# Side-chain replacements in an antibody Fv designed against a Vibrio ComF family protein

Target, a ComF family protein from an unclassified Vibrio (possibly a single domain): MSHESRLCGQCLKSPPPWHTMQCVGDYRYPLSLFIQKIKQQRQFWLLPPFIKMLQQHVPKPAPVLISVPMVWYQELWRGFNLSEMMAQQLSAACPDSQVQQQVFKKHLNTPKQKSLDRKSRQKNVRRAFSLQQAPHAKHVAIIDDVVTTGATVKHLSELLLEVGVEKIDIYCLCRTPN

Starting Fv: VH: QVQLVQSGAEVKKPGSSVKVSCKASGGTFSYYIYSWVRQAPGQGLEWMGSILPGYDDTNYAQKFQGRVTITADESTSTAYMELSSLRSEDTAVYYCARFDYWGFEHWGQGTLVTVSS VL: DIQMTQSPSSVSASVGDRVTITCRASQGVLFFLNWYQQKPGKAPKLLIYAADYLESGVPSRFSGSGSGTDFTLTISSLQPEDFATYYCQQIFNGMTFGQGTKVEIK

Co-folded model of the target and the binder:
Amino acid sequence: MSHESRLCGQCLKSPPPWHTMQCVGDYRYPLSLFIQKIKQQRQFWLLPPFIKMLQQHVPKPAPVLISVPMVWYQELWRGFNLSEMMAQQLSAACPDSQVQQQVFKKHLNTPKQKSLDRKSRQKNVRRAFSLQQAPHAKHVAIIDDVVTTGATVKHLSELLLEVGVEKIDIYCLCRTPN
Amino acid sequence: QVQLVQSGAEVKKPGSSVKVSCKASGGTFSYYIYSWVRQAPGQGLEWMGSILPGYDDTNYAQKFQGRVTITADESTSTAYMELSSLRSEDTAVYYCARFDYWGFEHWGQGTLVTVSS
Amino acid sequence: DIQMTQSPSSVSASVGDRVTITCRASQGVLFFLNWYQQKPGKAPKLLIYAADYLESGVPSRFSGSGSGTDFTLTISSLQPEDFATYYCQQIFNGMTFGQGTKVEIK
Repeated sequence: MSHESRLCGQCLKSPPPWHTMQCVGDYRYPLSLFIQKIKQQRQFWLLPPFIKMLQQHVPKPAPVLISVPMVWYQELWRGFNLSEMMAQQLSAACPDSQVQQQVFKKHLNTPKQKSLDRKSRQKNVRRAFSLQQAPHAKHVAIIDDVVTTGATVKHLSELLLEVGVEKIDIYCLCRTPN
Repeated sequence: QVQLVQSGAEVKKPGSSVKVSCKASGGTFSYYIYSWVRQAPGQGLEWMGSILPGYDDTNYAQKFQGRVTITADESTSTAYMELSSLRSEDTAVYYCARFDYWGFEHWGQGTLVTVSS
Repeated sequence: DIQMTQSPSSVSASVGDRVTITCRASQGVLFFLNWYQQKPGKAPKLLIYAADYLESGVPSRFSGSGSGTDFTLTISSLQPEDFATYYCQQIFNGMTFGQGTKVEIK
């Protein structure tokens, strides 16, 4: 597991709005295989071991846990959100941490946009979410399964800061290397 | 304290269906994984399928795909397993079990289902 | 499906003996392998998870080892309450149990 303790040159110019980031590991074999098995093959019993690993590095999670809302219609049709499963299982294991529903809403339903319009794709990601209600606490965690560029969690963190949240953690299974 | 209490023994005819219940107490129901494992007389353990009740998300062993339906009722904290088109080789003790973080830590008492003409 | 084959199918042993049970997977399962104990008329009990971690409350005379395709459960000094049937289980792809190994009093 890693902490948000390393700053890259890009981070020094524009520091992230979150305060810490904790994950189980990098998005590579074998973690990448297990994420795919959970999402594509519905082998959801593979998730609890990784939640336990995350909990060992975050023994006292934030009092309010907020999952990244659904990003694709396919996941809506399947009836599950891995980030929400993570949040619920972490809350079940940690009674002082509760999942708060309906904090974020996802507006965009475009999993595929043509690559010819990269600027529109960037704008669409930043406009994809809105805040539906304020969190019940000033210390919150955003739960995501995989953090790549961090763009999603950055945007969600900015929304939370606008409504007076004071401390933001990011908990994820993995992040891309670098 | 987690407890899983199953419905009572059943005698069924070939071709019919059986539905076994598993009531959970002593913890959060909706976000733990509940599974059904059977054991024929003198035989080993056989996983049939699992459900994550909060998401109504199921996974079935290939052998039982099409014959087994696993459901859950969050309001009563009860998981169900229904097996259709029963045959004599389906005679077994049927267990429900809760998957906590690496394996099945909590098991029901078992339900004997006897299929005979 | 991943097939799990246990050896031996049974073993006769005396109190104090060292008992070794093996489990072989038809495909690699990394360390996603559990061991259960079952006594007659009772539900199984989790002993070992993730190949070599003892479940809470399990005596230290039990140990697990292995990875990939070959796994071992060892009881270092058999006690009277250890006479039971033991099952391995992989959870890497689906969930598959071995056929069981019965440990009997000699």

The site was largely helical. At its centre, target residues Phe44, Trp45, Leu46, Pro48 and Pro49 formed a hydrophobic patch shared by the antibody's heavy chain (HC) and light chain (LC). The LC also met target Leu33, Phe34, Lys37 and Gln43, while the HC reached target Arg42, Lys52, Phe80, Glu84, Met85 and Gln88.

Below, antibody residues carry the prefix HC or LC, and unprefixed residues belong to the target. Numbering is sequential along each chain and follows no antibody scheme. None of these antibodies was made or assayed, so all structures and effects on binding are predictions. Each step made one replacement in the best design so far and was judged against that design.

## CDR-L3 around target Trp45

Step 1 made the replacement LC Ile91→Val, at a residue whose backbone was hydrogen-bonded to Trp45. It was expected to make little difference and was not kept. Valine preserved the bond, as might be anticipated for a main-chain interaction, although elsewhere HC Tyr55 lost its hydrogen bond to the Glu84 backbone.

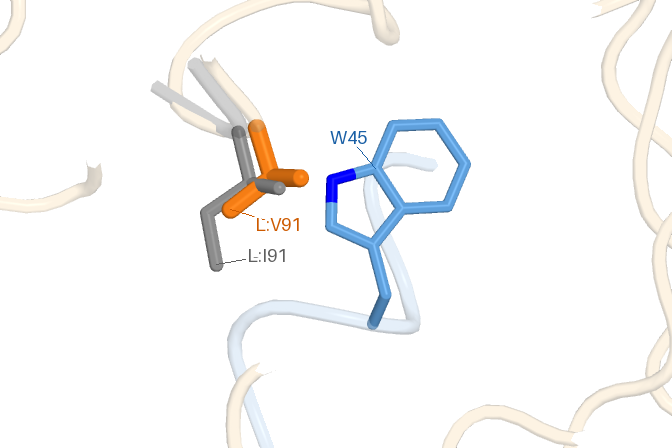
LC Ile91→Val beside target Trp45, with the old side chain in gray, the new one in orange and the target in blue. These views use one predicted model apiece and draw its polar contacts as dashes; some don't hold up in repeat predictions, and the text doesn't count them.

In step 2, LC Gly94→Ser added a side chain where the glycine backbone had formed a hydrogen bond with Gln43. Predicted binding was about the same, and the starting design stayed in place. Serine only grazed Gln43 and Trp45. HC Tyr55 also lost contact with Glu84, and HC Asn59 its bond to the Gln41 backbone; the contacts did not explain why these losses cost so little.

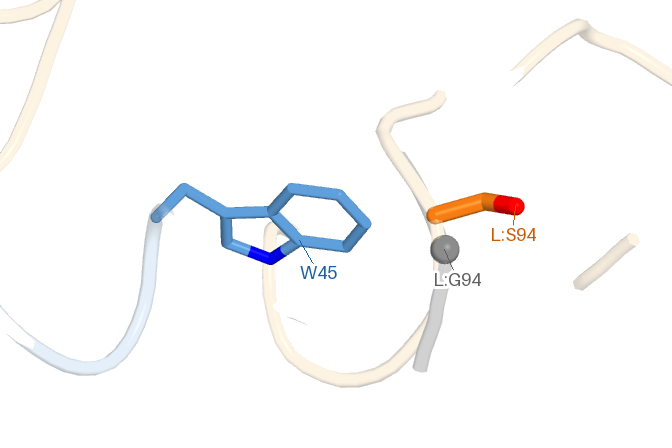
LC Gly94→Ser, shown with target Trp45.

LC Met95 rested against Trp45, and step 3 tested LC Met95→Phe. This was expected to hurt binding severely, so methionine was retained. The variant could not be placed reliably on the target, leaving no new contacts to interpret. A rigid ring may not have fitted the space that the flexible methionine occupied beside the tryptophan.

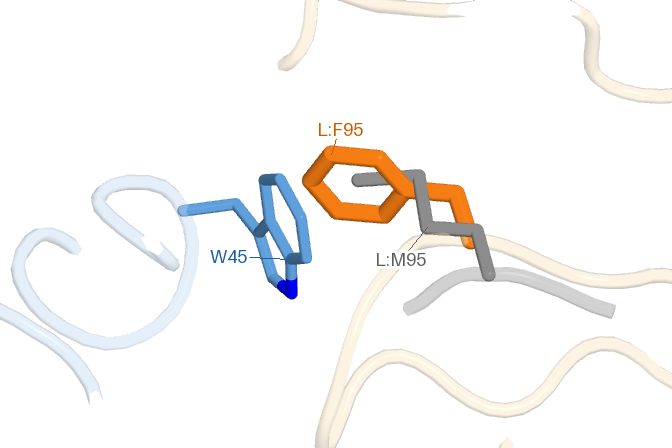
LC Met95→Phe near target Trp45, with the variant laid onto the earlier design's pose.

## CDR-L1, CDR-H1 and the hydrophobic surface

Step 4, LC Phe31→Ile, altered a CDR-L1 residue that had no consistent contact with the target. The replacement was expected to help, and this variant became the best design so far. Isoleucine made no steady contact either, but HC Tyr101 now touched Pro49, and LC Asn93 gained a hydrogen bond to Lys37. The benefit was therefore probably indirect, perhaps arising from a small adjustment in how the loops sat on the target.

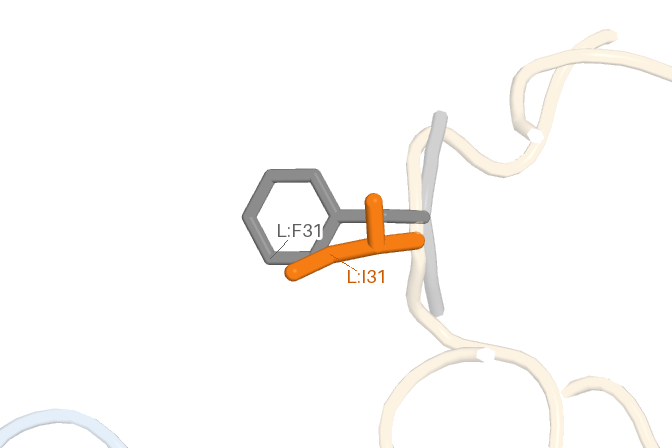
LC Phe31→Ile, with no target residue near enough to be drawn.

HC Ile33→Leu, in step 5, changed a CDR-H1 side chain nestled against Phe44, Trp45 and Pro48. Predicted binding fell sharply, and the variant was dropped. Leucine reached only Trp45, while HC Ser50 and HC Asn59 both lost contact with Phe44, and the latter also lost its bond to the Gln41 backbone. Because the two isomers are alike in size and hydrophobicity, the fit probably depended on the β-branched shape of isoleucine.

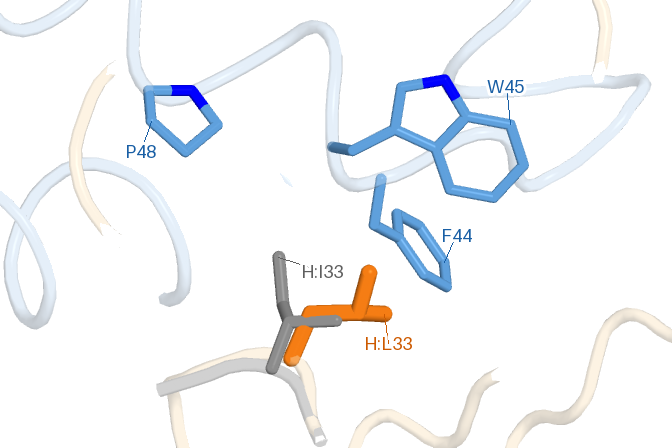
HC Ile33→Leu among target Phe44, Trp45 and Pro48.

Step 6 introduced LC Phe32→Leu where the ring had lain against Phe34 and Leu46. It was expected to hurt greatly and was not carried forward. The antibody was modelled in a different pose, with the leucine touching Met53. The broad aromatic face may have been needed to seat CDR-L1 in its original position.

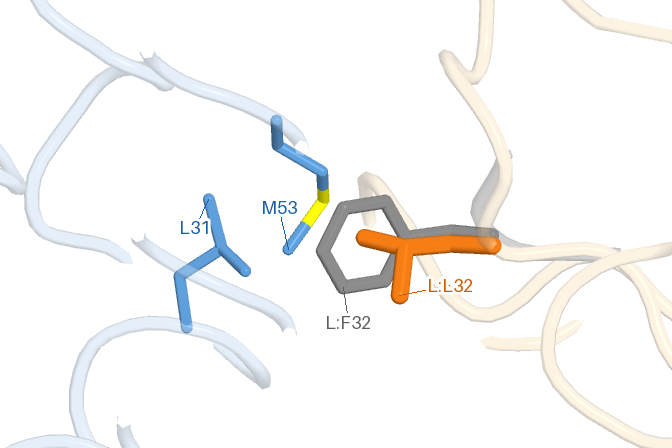
LC Phe32→Leu with target Leu31 and Met53, the old binder being laid onto the new pose.

## CDR-L3 and CDR-H2 at target Lys37 and Arg42

Before step 7, LC Asn93 was hydrogen-bonded to Lys37 and Gln43. The replacement LC Asn93→Asp was expected to help, and it joined LC Ile31 in the best design so far. Aspartate kept the bond to Gln43 and formed a salt bridge with Lys37. Placing a negative charge beside the lysine with almost no change in shape was the likely source of the gain, which came even though HC Tyr55 lost its bonds to the backbone of Glu84 and Met85.

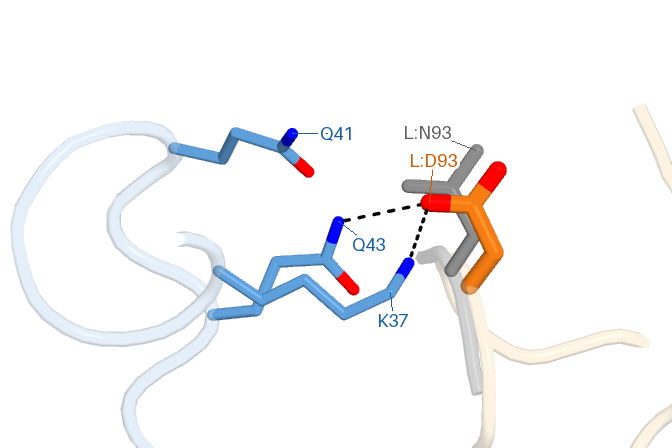
LC Asn93→Asp beside target Lys37, Gln41 and Gln43.

Step 8 was HC Asp57→Met, at a CDR-H2 residue that formed a salt bridge with Arg42 and touched Phe44. Predicted binding improved, and the methionine was carried forward. It lay against Arg42, Phe44, Phe80 and Met85, while HC Tyr55 gained a hydrogen bond to Glu84 and recovered the one to the Met85 backbone. These largely nonpolar surroundings probably suited a flexible hydrophobic chain better than a carboxylate, which is costly to strip of water even when paired with an arginine.

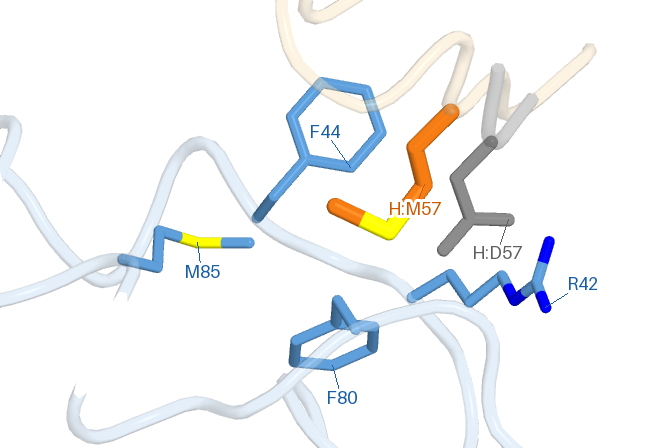
HC Asp57→Met among target Arg42, Phe44, Phe80 and Met85.

## CDR-H3 near target Lys52

HC Tyr101 leaned on Pro49 and Lys52, and step 9 examined HC Tyr101→Met. The change was expected neither to help nor to hurt, so tyrosine remained. Methionine kept Lys52 and exchanged Pro49 for Ala93. Elsewhere, LC Phe32 gained contact with Pro49 and Phe50, and HC Tyr55 lost its bond to the Met85 backbone. The gains and losses may have roughly cancelled.

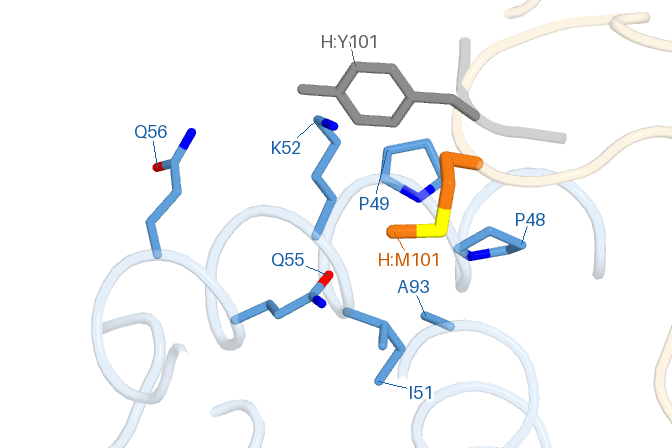
HC Tyr101→Met with nearby target residues, including Pro49, Lys52 and Ala93.

## The flanks around target Phe34 and Met85

Step 10, LC Leu30→Phe, enlarged a side chain in contact with Phe34. No clear effect on binding was predicted, and the best design so far stood. The ring kept Phe34 and extended to Tyr29 and Pro30, which suggested that covering more of this edge of the site was worth little.

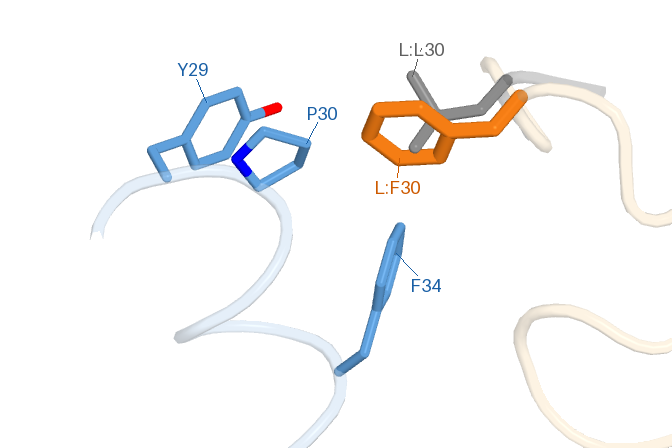
LC Leu30→Phe beside target Tyr29, Pro30 and Phe34.

In step 11, LC Phe92→Tyr added a hydroxyl to a residue that touched Leu33, Phe34 and Lys37 and bonded to Lys37 through its own backbone. The replacement was expected to be about neutral and was set aside. Tyrosine lost Leu33 but kept the other interactions, so the shared ring and backbone probably supplied most of what this position contributed.

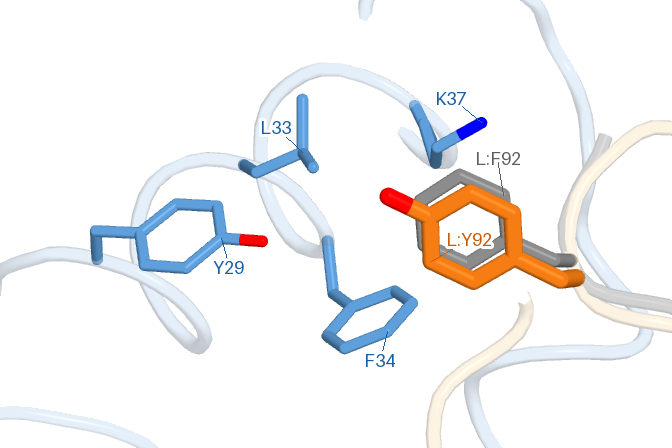
LC Phe92→Tyr with target Tyr29, Leu33, Phe34 and Lys37.

Step 12 made the converse exchange on the other flank, HC Tyr55→Phe. The tyrosine had rested on Glu84 and Met85, with hydrogen bonds to Glu84 and the Met85 backbone. Predicted binding hardly moved, and tyrosine was kept. Phenylalanine formed neither bond but stayed against both residues and also touched Gln88. The bonds may have offered little net benefit, as is common where water can take their place.

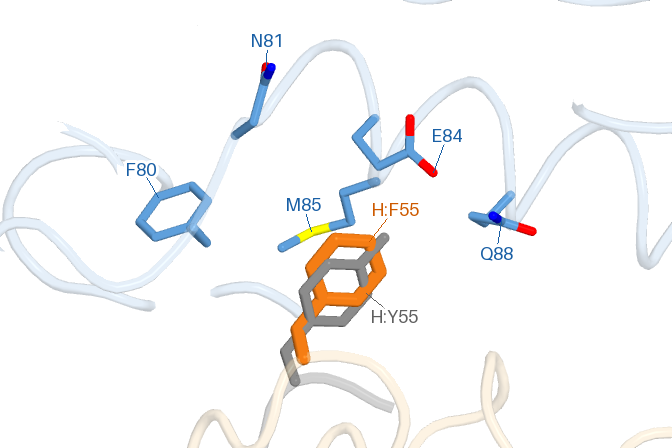
HC Tyr55→Phe near target Phe80, Glu84, Met85 and Gln88.

LC Phe32→Lys, in step 13, returned to the ring that contacted Phe34 and Leu46. Binding was expected to suffer badly, and the variant was discarded. No dependable binding arrangement emerged for it. A charge would be poorly accommodated between these nonpolar residues, but since leucine had also fared badly, loss of the aromatic ring was the simpler explanation for both results.

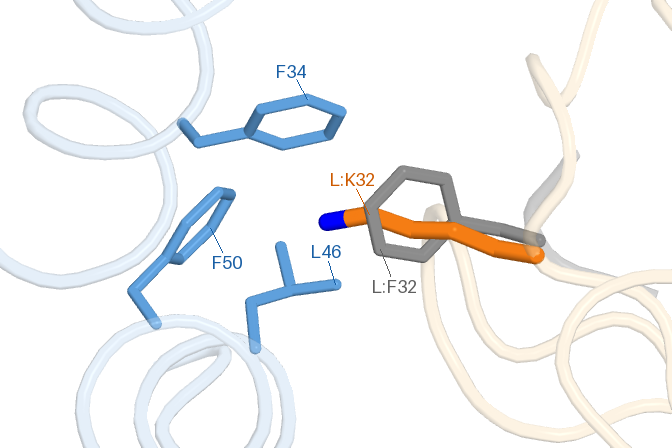
LC Phe32→Lys with target Phe34, Leu46 and Phe50, the variant being laid onto the earlier design's pose.

Step 14 tested LC Leu30→Ile, again at the leucine beside Phe34. It was expected to leave binding much as it was and was not adopted. Isoleucine made the same contact. Taken with the phenylalanine variant, this suggested that the position accepted hydrophobic side chains of various shapes.

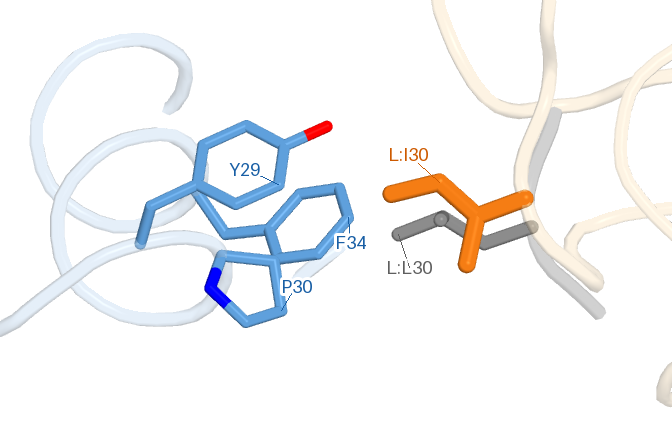
LC Leu30→Ile beside target Tyr29, Pro30 and Phe34.

In step 15, HC Tyr55→His put a smaller, polar ring in place of the tyrosine that touched and hydrogen-bonded to Glu84 and Met85. Neither a gain nor a loss was expected, so tyrosine stayed. Histidine contacted Phe80, Glu84 and Met85 and formed a hydrogen bond with Gln88 instead, while HC Tyr31 gained contact with Ala92. A ring lying on this surface appeared to be sufficient, whatever its hydrogen bonds.

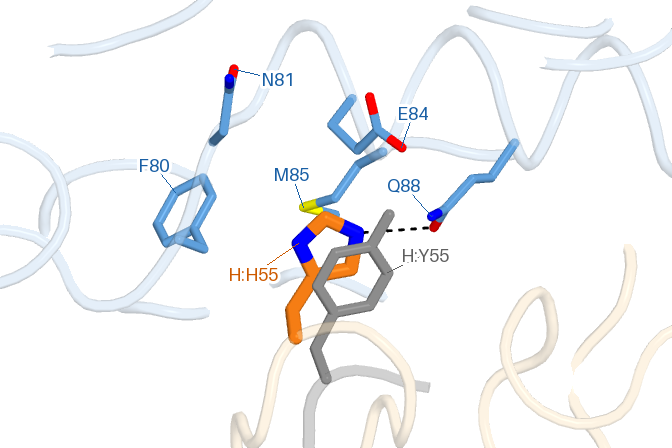
HC Tyr55→His near target Phe80, Glu84, Met85 and Gln88.

## The interface as a whole

The best design overall combined LC Phe31→Ile, LC Asn93→Asp and HC Asp57→Met. It was predicted to bind far better than the starting Fv, and its interface was modelled with confidence.

Final Fv: VH: QVQLVQSGAEVKKPGSSVKVSCKASGGTFSYYIYSWVRQAPGQGLEWMGSILPGYDMTNYAQKFQGRVTITADESTSTAYMELSSLRSEDTAVYYCARFDYWGFEHWGQGTLVTVSS VL: DIQMTQSPSSVSASVGDRVTITCRASQGVLIFLNWYQQKPGKAPKLLIYAADYLESGVPSRFSGSGSGTDFTLTISSLQPEDFATYYCQQIFDGMTFGQGTKVEIK

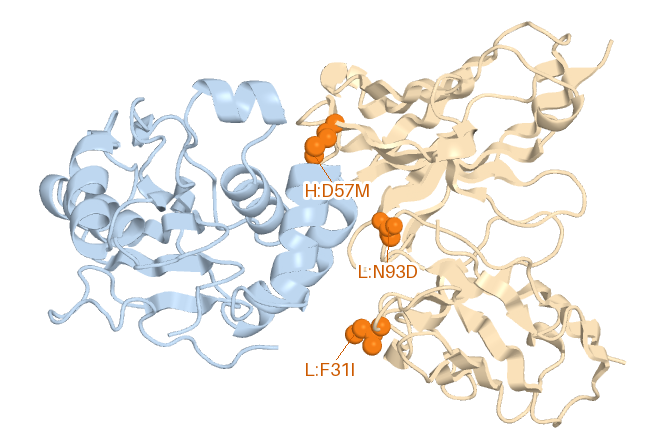
The final complex, with the target in pale blue, the antibody in pale orange and the side chains that differ from the start as orange spheres.

The predictions favored a closely fitted hydrophobic core: isoleucine at HC 33 against Phe44, Trp45 and Pro48, phenylalanine at LC 32 against Phe34 and Leu46, and methionine at LC 95 against Trp45. HC Trp47, HC Leu52, HC Phe99 and HC Trp102 also lined the central patch but were not varied.

Around that core, they favored aspartate at LC 93 opposite Lys37, and methionine at HC 57, where Arg42 bordered the nonpolar Phe44, Phe80 and Met85. The preferred partner for a charged target residue thus seemed to depend on its neighbours. Isoleucine was preferred to phenylalanine at LC 31, despite making no steady contact.

LC 30 tolerated other hydrophobic side chains and HC 55 other rings, and the single alternatives tried at LC 91, LC 92, LC 94 and HC 101 made little difference. The changes to avoid, on these predictions, lay in the core: shifting the branch point at HC 33, replacing the ring at LC 32 with an aliphatic or charged chain, and putting a phenyl ring at LC 95.